The binder covers a surface of strands and loops on a Rieske (2Fe-2S) protein from Flavobacteriaceae, where hydrophobic side chains lie among polar and charged ones. It is a 126-residue nanobody, numbered here sequentially along its chain rather than by an antibody scheme. All structures and binding outcomes below are computed predictions, and none has been measured in an experiment.

Target sequence: MNFRFQLNLNLPEYNDLQFPGNSYATYNHGVRGVVIYNINNQQYAAFELSDPNHPPSSCSGMTVNGVIASCGCDDNEYNVITGELVDGEGEYTMQPYRVQRSGDLLEVFN

Starting binder: QVQLVESGGGLVQPGGSLRLSCAASGSIDSFFAMGWYRQAPGKQRELVAHILTNGTKIYADSVKGRFTISRDNAKNTVYLQMNSLKPEDTAVYYCNEQRLLPSPPVSSGPNFHKSWGQGTQVTVSS

Co-folded model of the target and the binder:
């Protein structure tokens, strides 16, 4: 599966991604959405929001609060910075995506 | 290389408290995250708590409200205050440190180097 999308960080909806420590979730891309976290304005984390330890379903798209992604099907929670399971059960971490920043344009792709 | 030394484990009764310490060699300003994992016999190692460089704290649900992670930069030390201890908290507790390594402009995510302590035993038993 190939995808690529861009975020203009000057737009109000994406402006929080200009600041380290903030995350942004979009449900318009990826399998069940993509979460992006700004580490230091140079390095970013980006992960698929489909719970990697649950078969794809209507409830397996995760919601993000701060740095925690939570599955709607069960008690699985993940750290959106590292992709690691922080609560619940499973052997898989979140699927990472690549991120490149050029000026105020952030590009996310696989 | 960073060396991590845990202390503060021991035997305590249910409802009791313990404070774990993890002293790091070198500056903890260079880590991205420090914290604690635990492993009971026959079980997988699981996250207990992390503290990020920016002060953000992450806890497993099973310890929320009972455990508090903190750090003292002057002592290069991270603490885990464990209150209202239960028998199910019995495990070896490992200090963990994650350092953010440089990445090229295009990367498949952050590049973390992980270091582990030797572990300290916590036993909650009457």
């Amino acid at each position: 599966m190939n995808f690529r999308f861009q975020l203009n960080l000057n737009l109000p909806e994406y402006n929080d991604l200009q600041f380290p420590g903030n995350s942004y979730a979009t449900y318009n891309h990826g399998v069940r959405g993509v979460v992006i976290y700004n580490i230091n304005n140079q390095q970013y984390a980006a992960f698929e929001l489909s719970d990697p330890n649950h078969p794809p379903s209507s409830c397996s798209g995760m919601t993000v609060n701060g740095v925690i992604a939570s599955c709607g099907c069960d008690d699985n929670e993940y750290n959106v910075i590292t992709g690691e399971l922080v609560d619940g059960e499973g052997e898989y971490t979140m699927q990472p995506y690549r991120v490149q920043r050029s000026g105020d344009l952030l590009e996310v792709f696989n | 290389q960073v060396q991590l030394v845990e202390s503060g484990g021991g035997l305590v009764q249910p409802g009791g408290s313990l404070r774990l310490s993890c002293a790091a060699s070198g500056s903890i300003d260079s880590f991205f995250a420090m914290g604690w994992y635990r492993q009971a016999p026959g079980k997988q190692r699981e996250l207990v708590a992390h503290i990020l460089t920016n002060g953000t704290k992450i806890y497993a649900d099973s310890v929320k409200g009972r455990f508090t992670i903190s750090r003292d930069n002057a002592k290069n030390t991270v603490y885990l205050q464990m209150n209202s201890l239960k028998p199910e908290d019995t495990a070896v507790y490992y200090c963990n440190e994650q350092r953010l390594l440089p990445s090229p402009p295009v990367s498949s995510g952050p590049n973390f180097h992980k270091s582990w302590g030797q572990g300290t035993q916590v036993t909650v038993s009457s």

At the outset, the binder's long CDR3 loop lies across target I39, Q43, A45 and V99, while its framework meets target E84, V86 and D87. Each round tests one or more replacements against the working design, meaning the best sequence so far.

## Round 1: S103->V

The interaction between the target and the S103->V variant is predicted to be essentially unaffected. In CDR3, serine touches target Q43 and hydrogen-bonds to it. Valine keeps the contact but has no hydroxyl for the bond. Binder V106 also leaves target F109, and binder S107 loses its backbone hydrogen bond with target V99. These contacts seem dispensable here, but with no gain, serine stays.

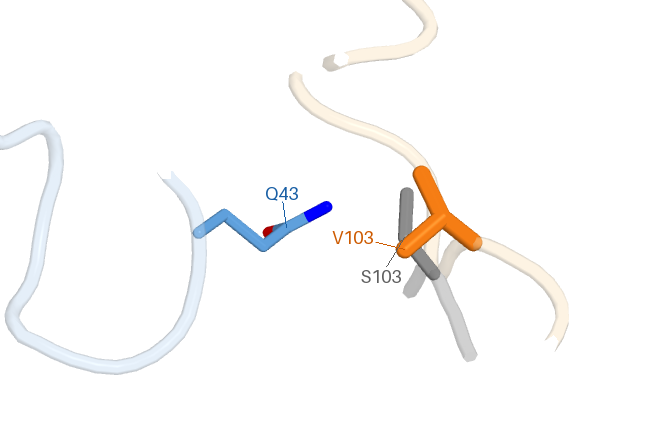
S103->V beside target Q43, with the old side chain gray, the new one orange and the target's residues blue. Only one of the repeated predictions is pictured each time, with dashes for its possible hydrogen bonds; some don't hold up in repeat predictions, and the text doesn't count them.

## Round 2: V106->P

For V106->P, no real effect on affinity is expected. This CDR3 valine rests against target Q100 and F109, whereas proline finds no lasting partner, and binder S103 stops packing against target Q43. The valine's contacts apparently contribute little. The working design is unchanged.

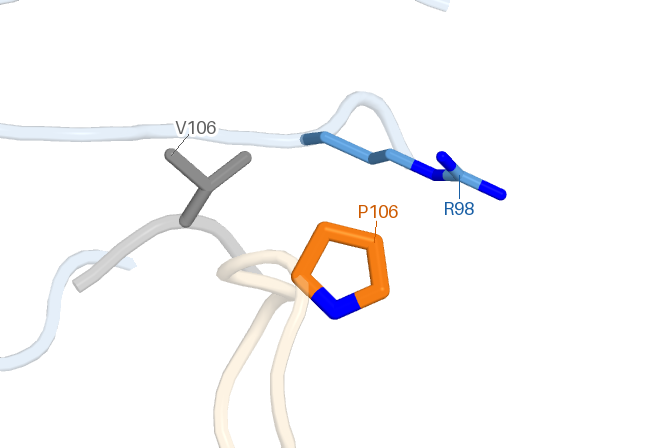
V106->P near target R98, with the old binder superimposed on the new pose.

## Round 3: S108->V

Once S108->V is in the sequence, predicted affinity stays about level. The CDR3 serine only grazes target P96, Y97 and R98, while valine settles against P96 and R98. Added contact does not always bring a benefit, and the replacement is not kept.

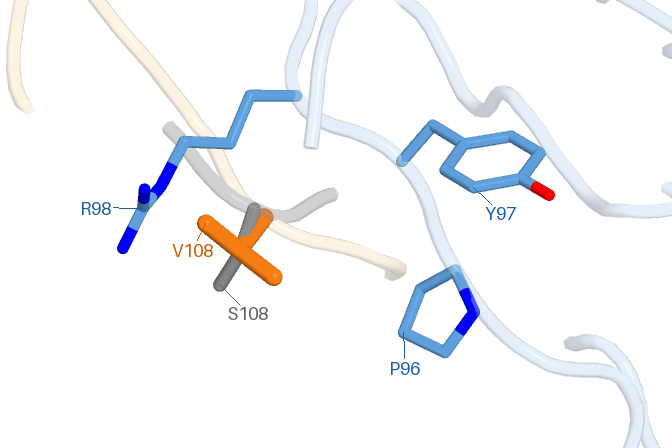
S108->V with target P96, Y97 and R98.

## Round 4: G109->I

The G109->I variant is predicted to bind the target better. Glycine, with no side chain, leaves this CDR3 position scarcely in touch with target Y44 and Y97. Isoleucine reaches target P96 and R98, and probably helps by covering the proline ring and the nonpolar stem of the arginine. Binder P110 also gains contact with target Y44, while binder V106 loses target F109. The replacement enters the working design.

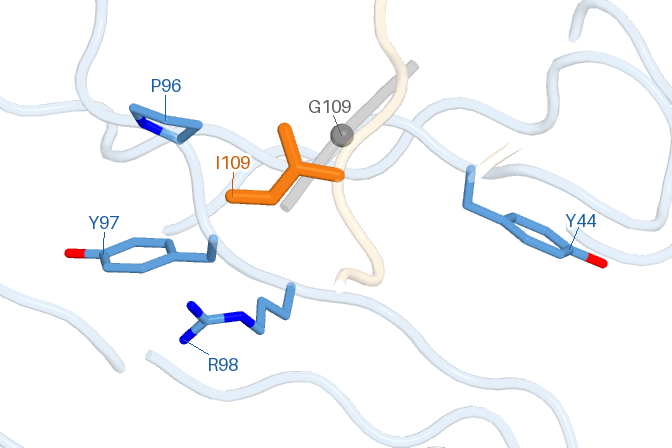
G109->I among target Y44, P96, Y97 and R98.

## Round 5: I58->V

Once I58->V is introduced, the nanobody is modeled as a far weaker binder. In the working design, this CDR2 isoleucine lies against target V67. Valine, one carbon smaller, meets target V86 instead. The extra reach may be needed on this hydrophobic patch, though so modest a shift hardly explains the size of the loss. Isoleucine stays.

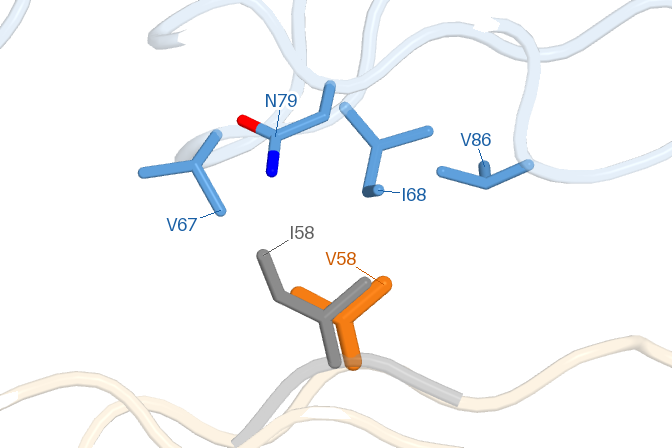
I58->V with target V67, I68, N79 and V86.

## Round 6: F112->L

What is modeled here is F112->L, and it appears to impair binding severely. The CDR3 phenylalanine rests on target T82, and with leucine the binder can no longer be placed reliably. Both side chains are hydrophobic, which suggests that the ring's size or flat shape matters. Phenylalanine is retained.

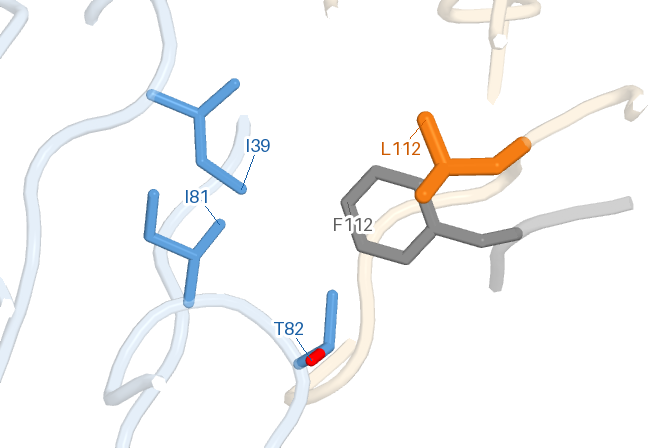
F112->L beside target I39, I81 and T82.

## Round 7: L101->Y/P110->I

The predicted interaction between the target and the L101->Y/P110->I variant suffers greatly. In CDR3, L101 only brushes target Q43, but P110 fits against target I39, Y44 and A45. The variant has no dependable pose. Losing the compact proline is a plausible cause, although the tyrosine's share cannot be separated out. Neither replacement is kept.

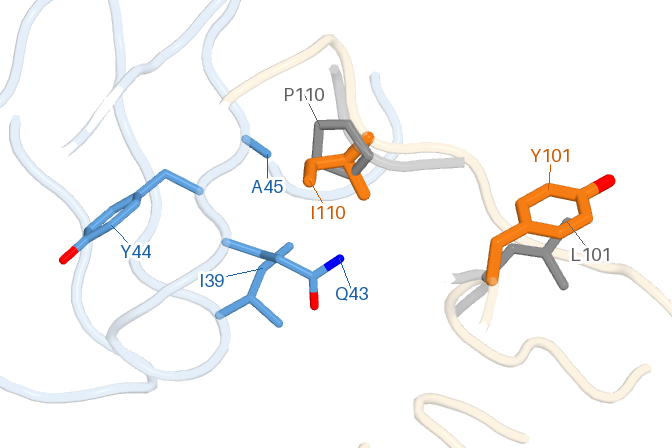
L101->Y/P110->I with target I39, Q43, Y44 and A45.

## Round 8: F32->M

For F32->M, the expected effect on affinity is detrimental. In CDR1, phenylalanine and methionine both contact target I39 and I81, and the variant even brings binder L52 onto target I81. The contacts alone therefore do not explain the decline. A rigid ring may cover the two isoleucines better than a flexible chain does. Phenylalanine remains.

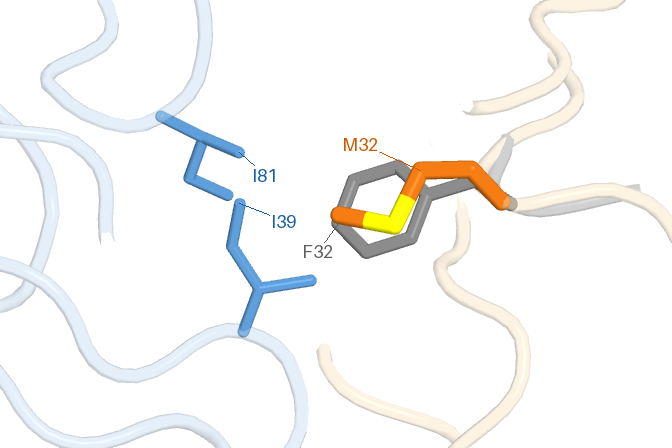
F32->M against target I39 and I81.

## Round 9: L101->P/S108->R

Once L101->P/S108->R is in the sequence, computed affinity is much lower. Binder L101 has only a glancing contact with target Q43. Binder S108, in the current working design, lies against target R98 and shares a backbone hydrogen bond with target V99.

The variant's placement is uncertain. An arginine beside target R98 could be repelled, and proline could distort CDR3, so either replacement might be responsible. Both are dropped.

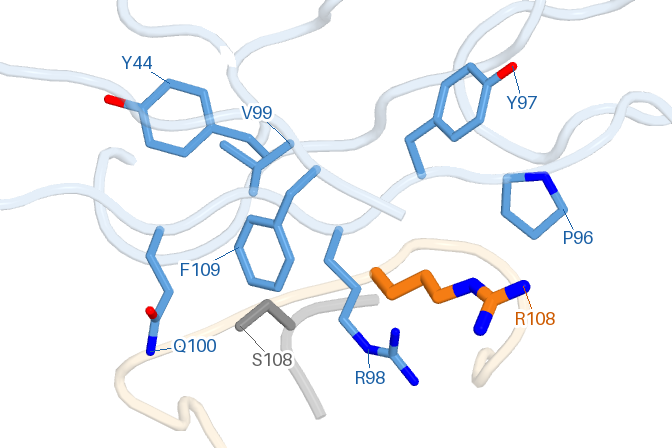
S108->R near target R98, V99 and their neighbors, with the variant superimposed on the earlier design's pose.

## Round 10: P110->G

The P110->G variant is predicted to bind the target far worse. Glycine removes the ring that sits against target I39, Y44 and A45, and no convincing pose emerges. This time the proline is replaced alone, so the loss can be assigned to it. It probably both fills space and restrains CDR3, and it stays.

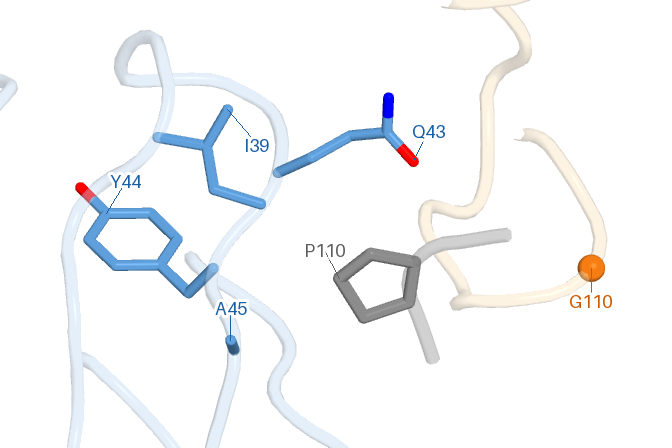
P110->G with target I39, Q43, Y44 and A45, the variant overlaid on the earlier design's pose.

## Round 11: S103->P/N111->A

Once S103->P/N111->A is introduced, the nanobody is expected to be a tighter binder. Proline contacts target Q43 as serine does, and neither asparagine nor alanine at binder position 111 has a steady partner on the target. The new contact lies elsewhere in CDR3, between binder L100 and target I39.

A stiffer or better-shaped loop could account for the gain, but neither replacement can be credited alone. Both join the working design.

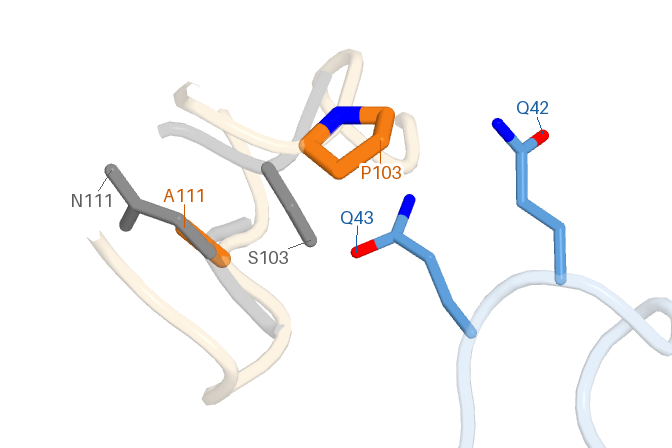
S103->P/N111->A with target Q42 and Q43.

## Round 12: N54->K

The modeled replacement is N54->K, and it appears to weaken binding sharply. This CDR2 asparagine just skims target G21 and Y37, yet with lysine the binder has no well-defined position. Such light contacts do not explain the loss, though a longer, charged side chain may be hard to accommodate. Asparagine is retained.

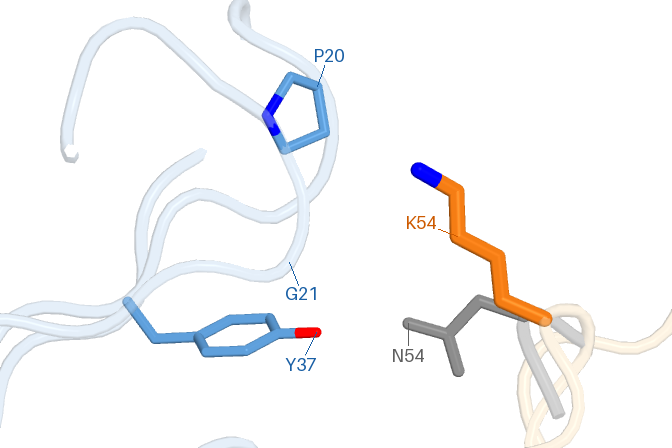
N54->K near target P20, G21 and Y37, with the variant placed on the earlier design's pose.

## Round 13: L100->F

The computed interaction between the target and the L100->F variant suffers badly. The CDR3 leucine sits against target I39 and Q43, and phenylalanine leaves the complex without a trustworthy arrangement. The site is probably too tight for a wider, rigid ring, even a hydrophobic one. Leucine stays.

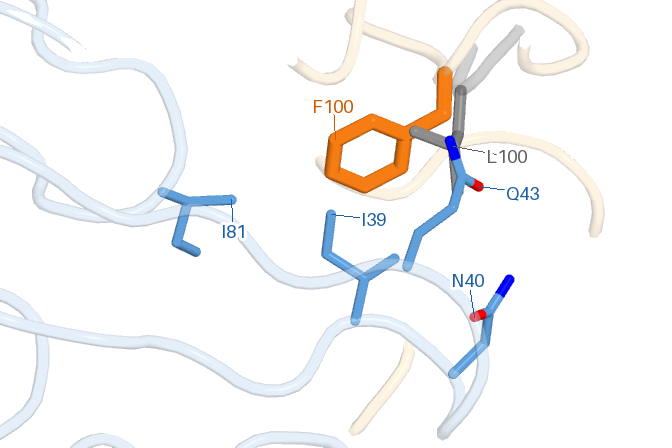
L100->F among target I39, N40, Q43 and I81.

## Round 14: S108->M/F112->H

For S108->M/F112->H, the predicted effect on affinity is strongly detrimental. Binder S108 contacts target R98 and V99, with a backbone hydrogen bond to the latter, while binder F112 covers target T82. The variant cannot be positioned with confidence. Round 6 makes the loss of phenylalanine a reasonable suspect, but methionine could also crowd the backbone pairing. Both replacements are discarded.

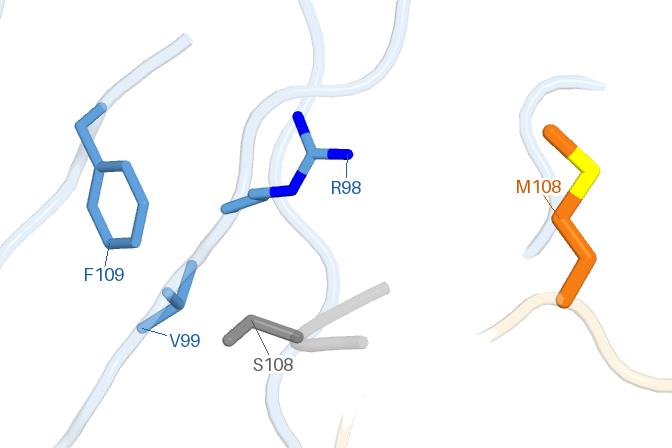
S108->M beside target R98, V99 and F109, with the variant overlaid on the earlier design's pose.

## Round 15: Q98->Y

With Q98->Y in the sequence, affinity is expected to be about the same. The CDR3 glutamine hardly reaches target T82 and E84, whereas tyrosine lies against both and hydrogen-bonds to E84. Meanwhile, Y37 in the binder's framework loses its own hydrogen bond to that glutamate. The exchange may simply cancel out, and glutamine is kept.

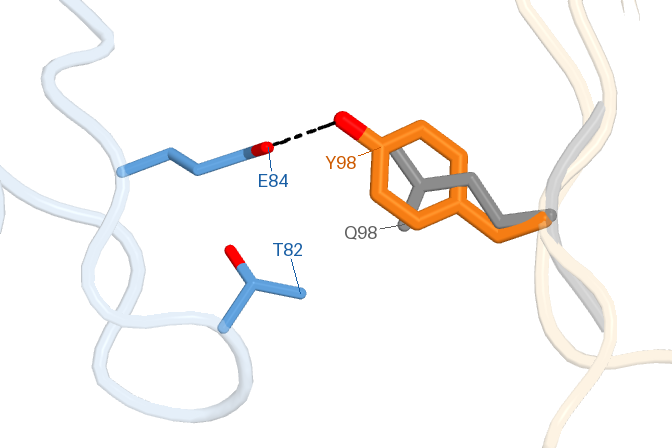
Q98->Y with target T82 and E84.

## Round 16: A33->I

The A33->I variant binds the target better, according to the prediction. In CDR1, alanine has no stable target contact, and isoleucine only brushes target N79 and T82. The larger changes are nearby: binder F31 settles on target I39 and I81, and binder L52 on target I81, while binder F32 leaves I81. The added bulk probably acts indirectly, by rearranging these hydrophobic neighbors. The replacement is carried forward.

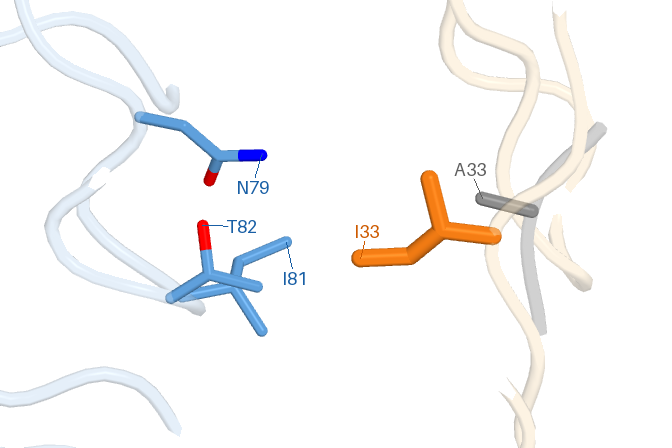
A33->I near target N79, I81 and T82.

## Round 17: P102->L/P110->M

Once P102->L/P110->M is introduced, the nanobody is predicted to be a much weaker binder. In CDR3, position 102 gives up its faint contact with target Q43, and methionine at 110 keeps target I39 and A45 but loses Y44.

The changes spread. Binder F31 leaves target I39 and I81, and binder I58 leaves target I68. Binder F32 and P104 gain target I39 and Q43, respectively, and binder H50 hydrogen-bonds to target N79, evidently without compensating. The result fits a need for proline at 110, though position 102 may contribute. Neither replacement is kept.

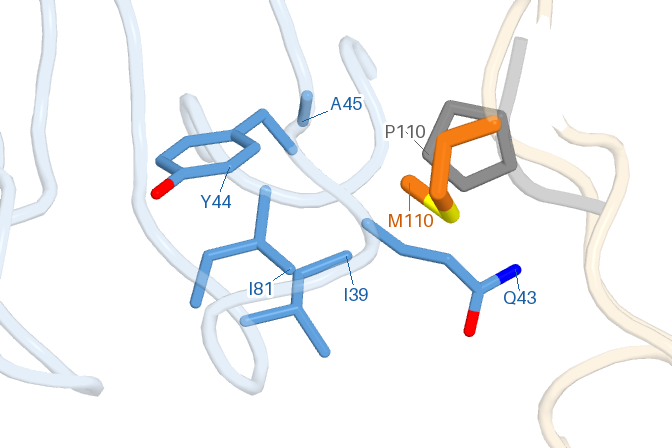
P110->M with target I39, Q43, Y44, A45 and I81.

## The resulting design

The best design overall carries A33->I/S103->P/G109->I/N111->A. It is predicted to bind far better than the starting nanobody, and its interface is modeled with confidence.

Final binder: QVQLVESGGGLVQPGGSLRLSCAASGSIDSFFIMGWYRQAPGKQRELVAHILTNGTKIYADSVKGRFTISRDNAKNTVYLQMNSLKPEDTAVYYCNEQRLLPPPPVSSIPAFHKSWGQGTQVTVSS

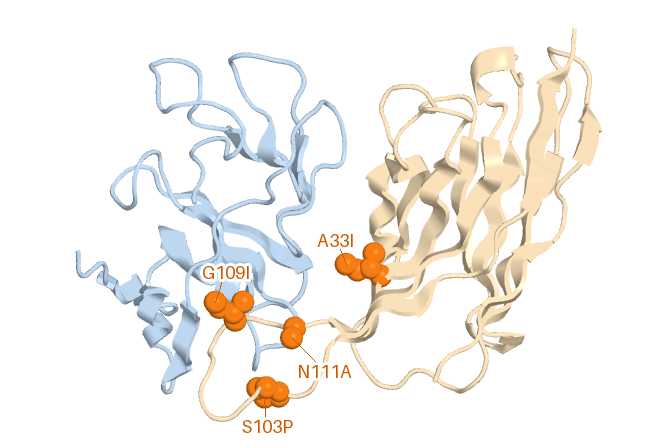
The whole final complex, with the target pale blue, the binder pale orange and the side chains that differ from the start as orange spheres.

## What this target wants

The predictions favor closely fitted hydrophobic side chains around target I39, I81 and T82, supplied by binder F31, L52, L100, P110 and F112. Proline at 110 and phenylalanine at 112 stand out, since every variant lacking either fares far worse. Isoleucine at binder position 33 appears to support this cluster, and phenylalanine is preferred to methionine at 32.

Along CDR3, the predictions favor isoleucine at 109 against target P96 and R98, along with the pair of proline at 103 and alanine at 111. Binder S108 bonds to the backbone of target V99. Valine is tolerated at 108 in the starting design, while longer side chains there appear only in unfavorable double replacements.

Elsewhere, binder position 58 does better with isoleucine than valine against target V67, I68 and V86. In the binder's framework, Y37 hydrogen-bonds to target E84, L47 covers target V86, and D61 contacts target D87 despite their like charges, although none of the three is tested by replacement.

The predictions argue against shrinking binder I58 or F112, enlarging L100 to phenylalanine, replacing P110 or putting lysine at 54. They favor nonpolar side chains sized to their sites, added where they leave the existing hydrophobic core of the interface well filled.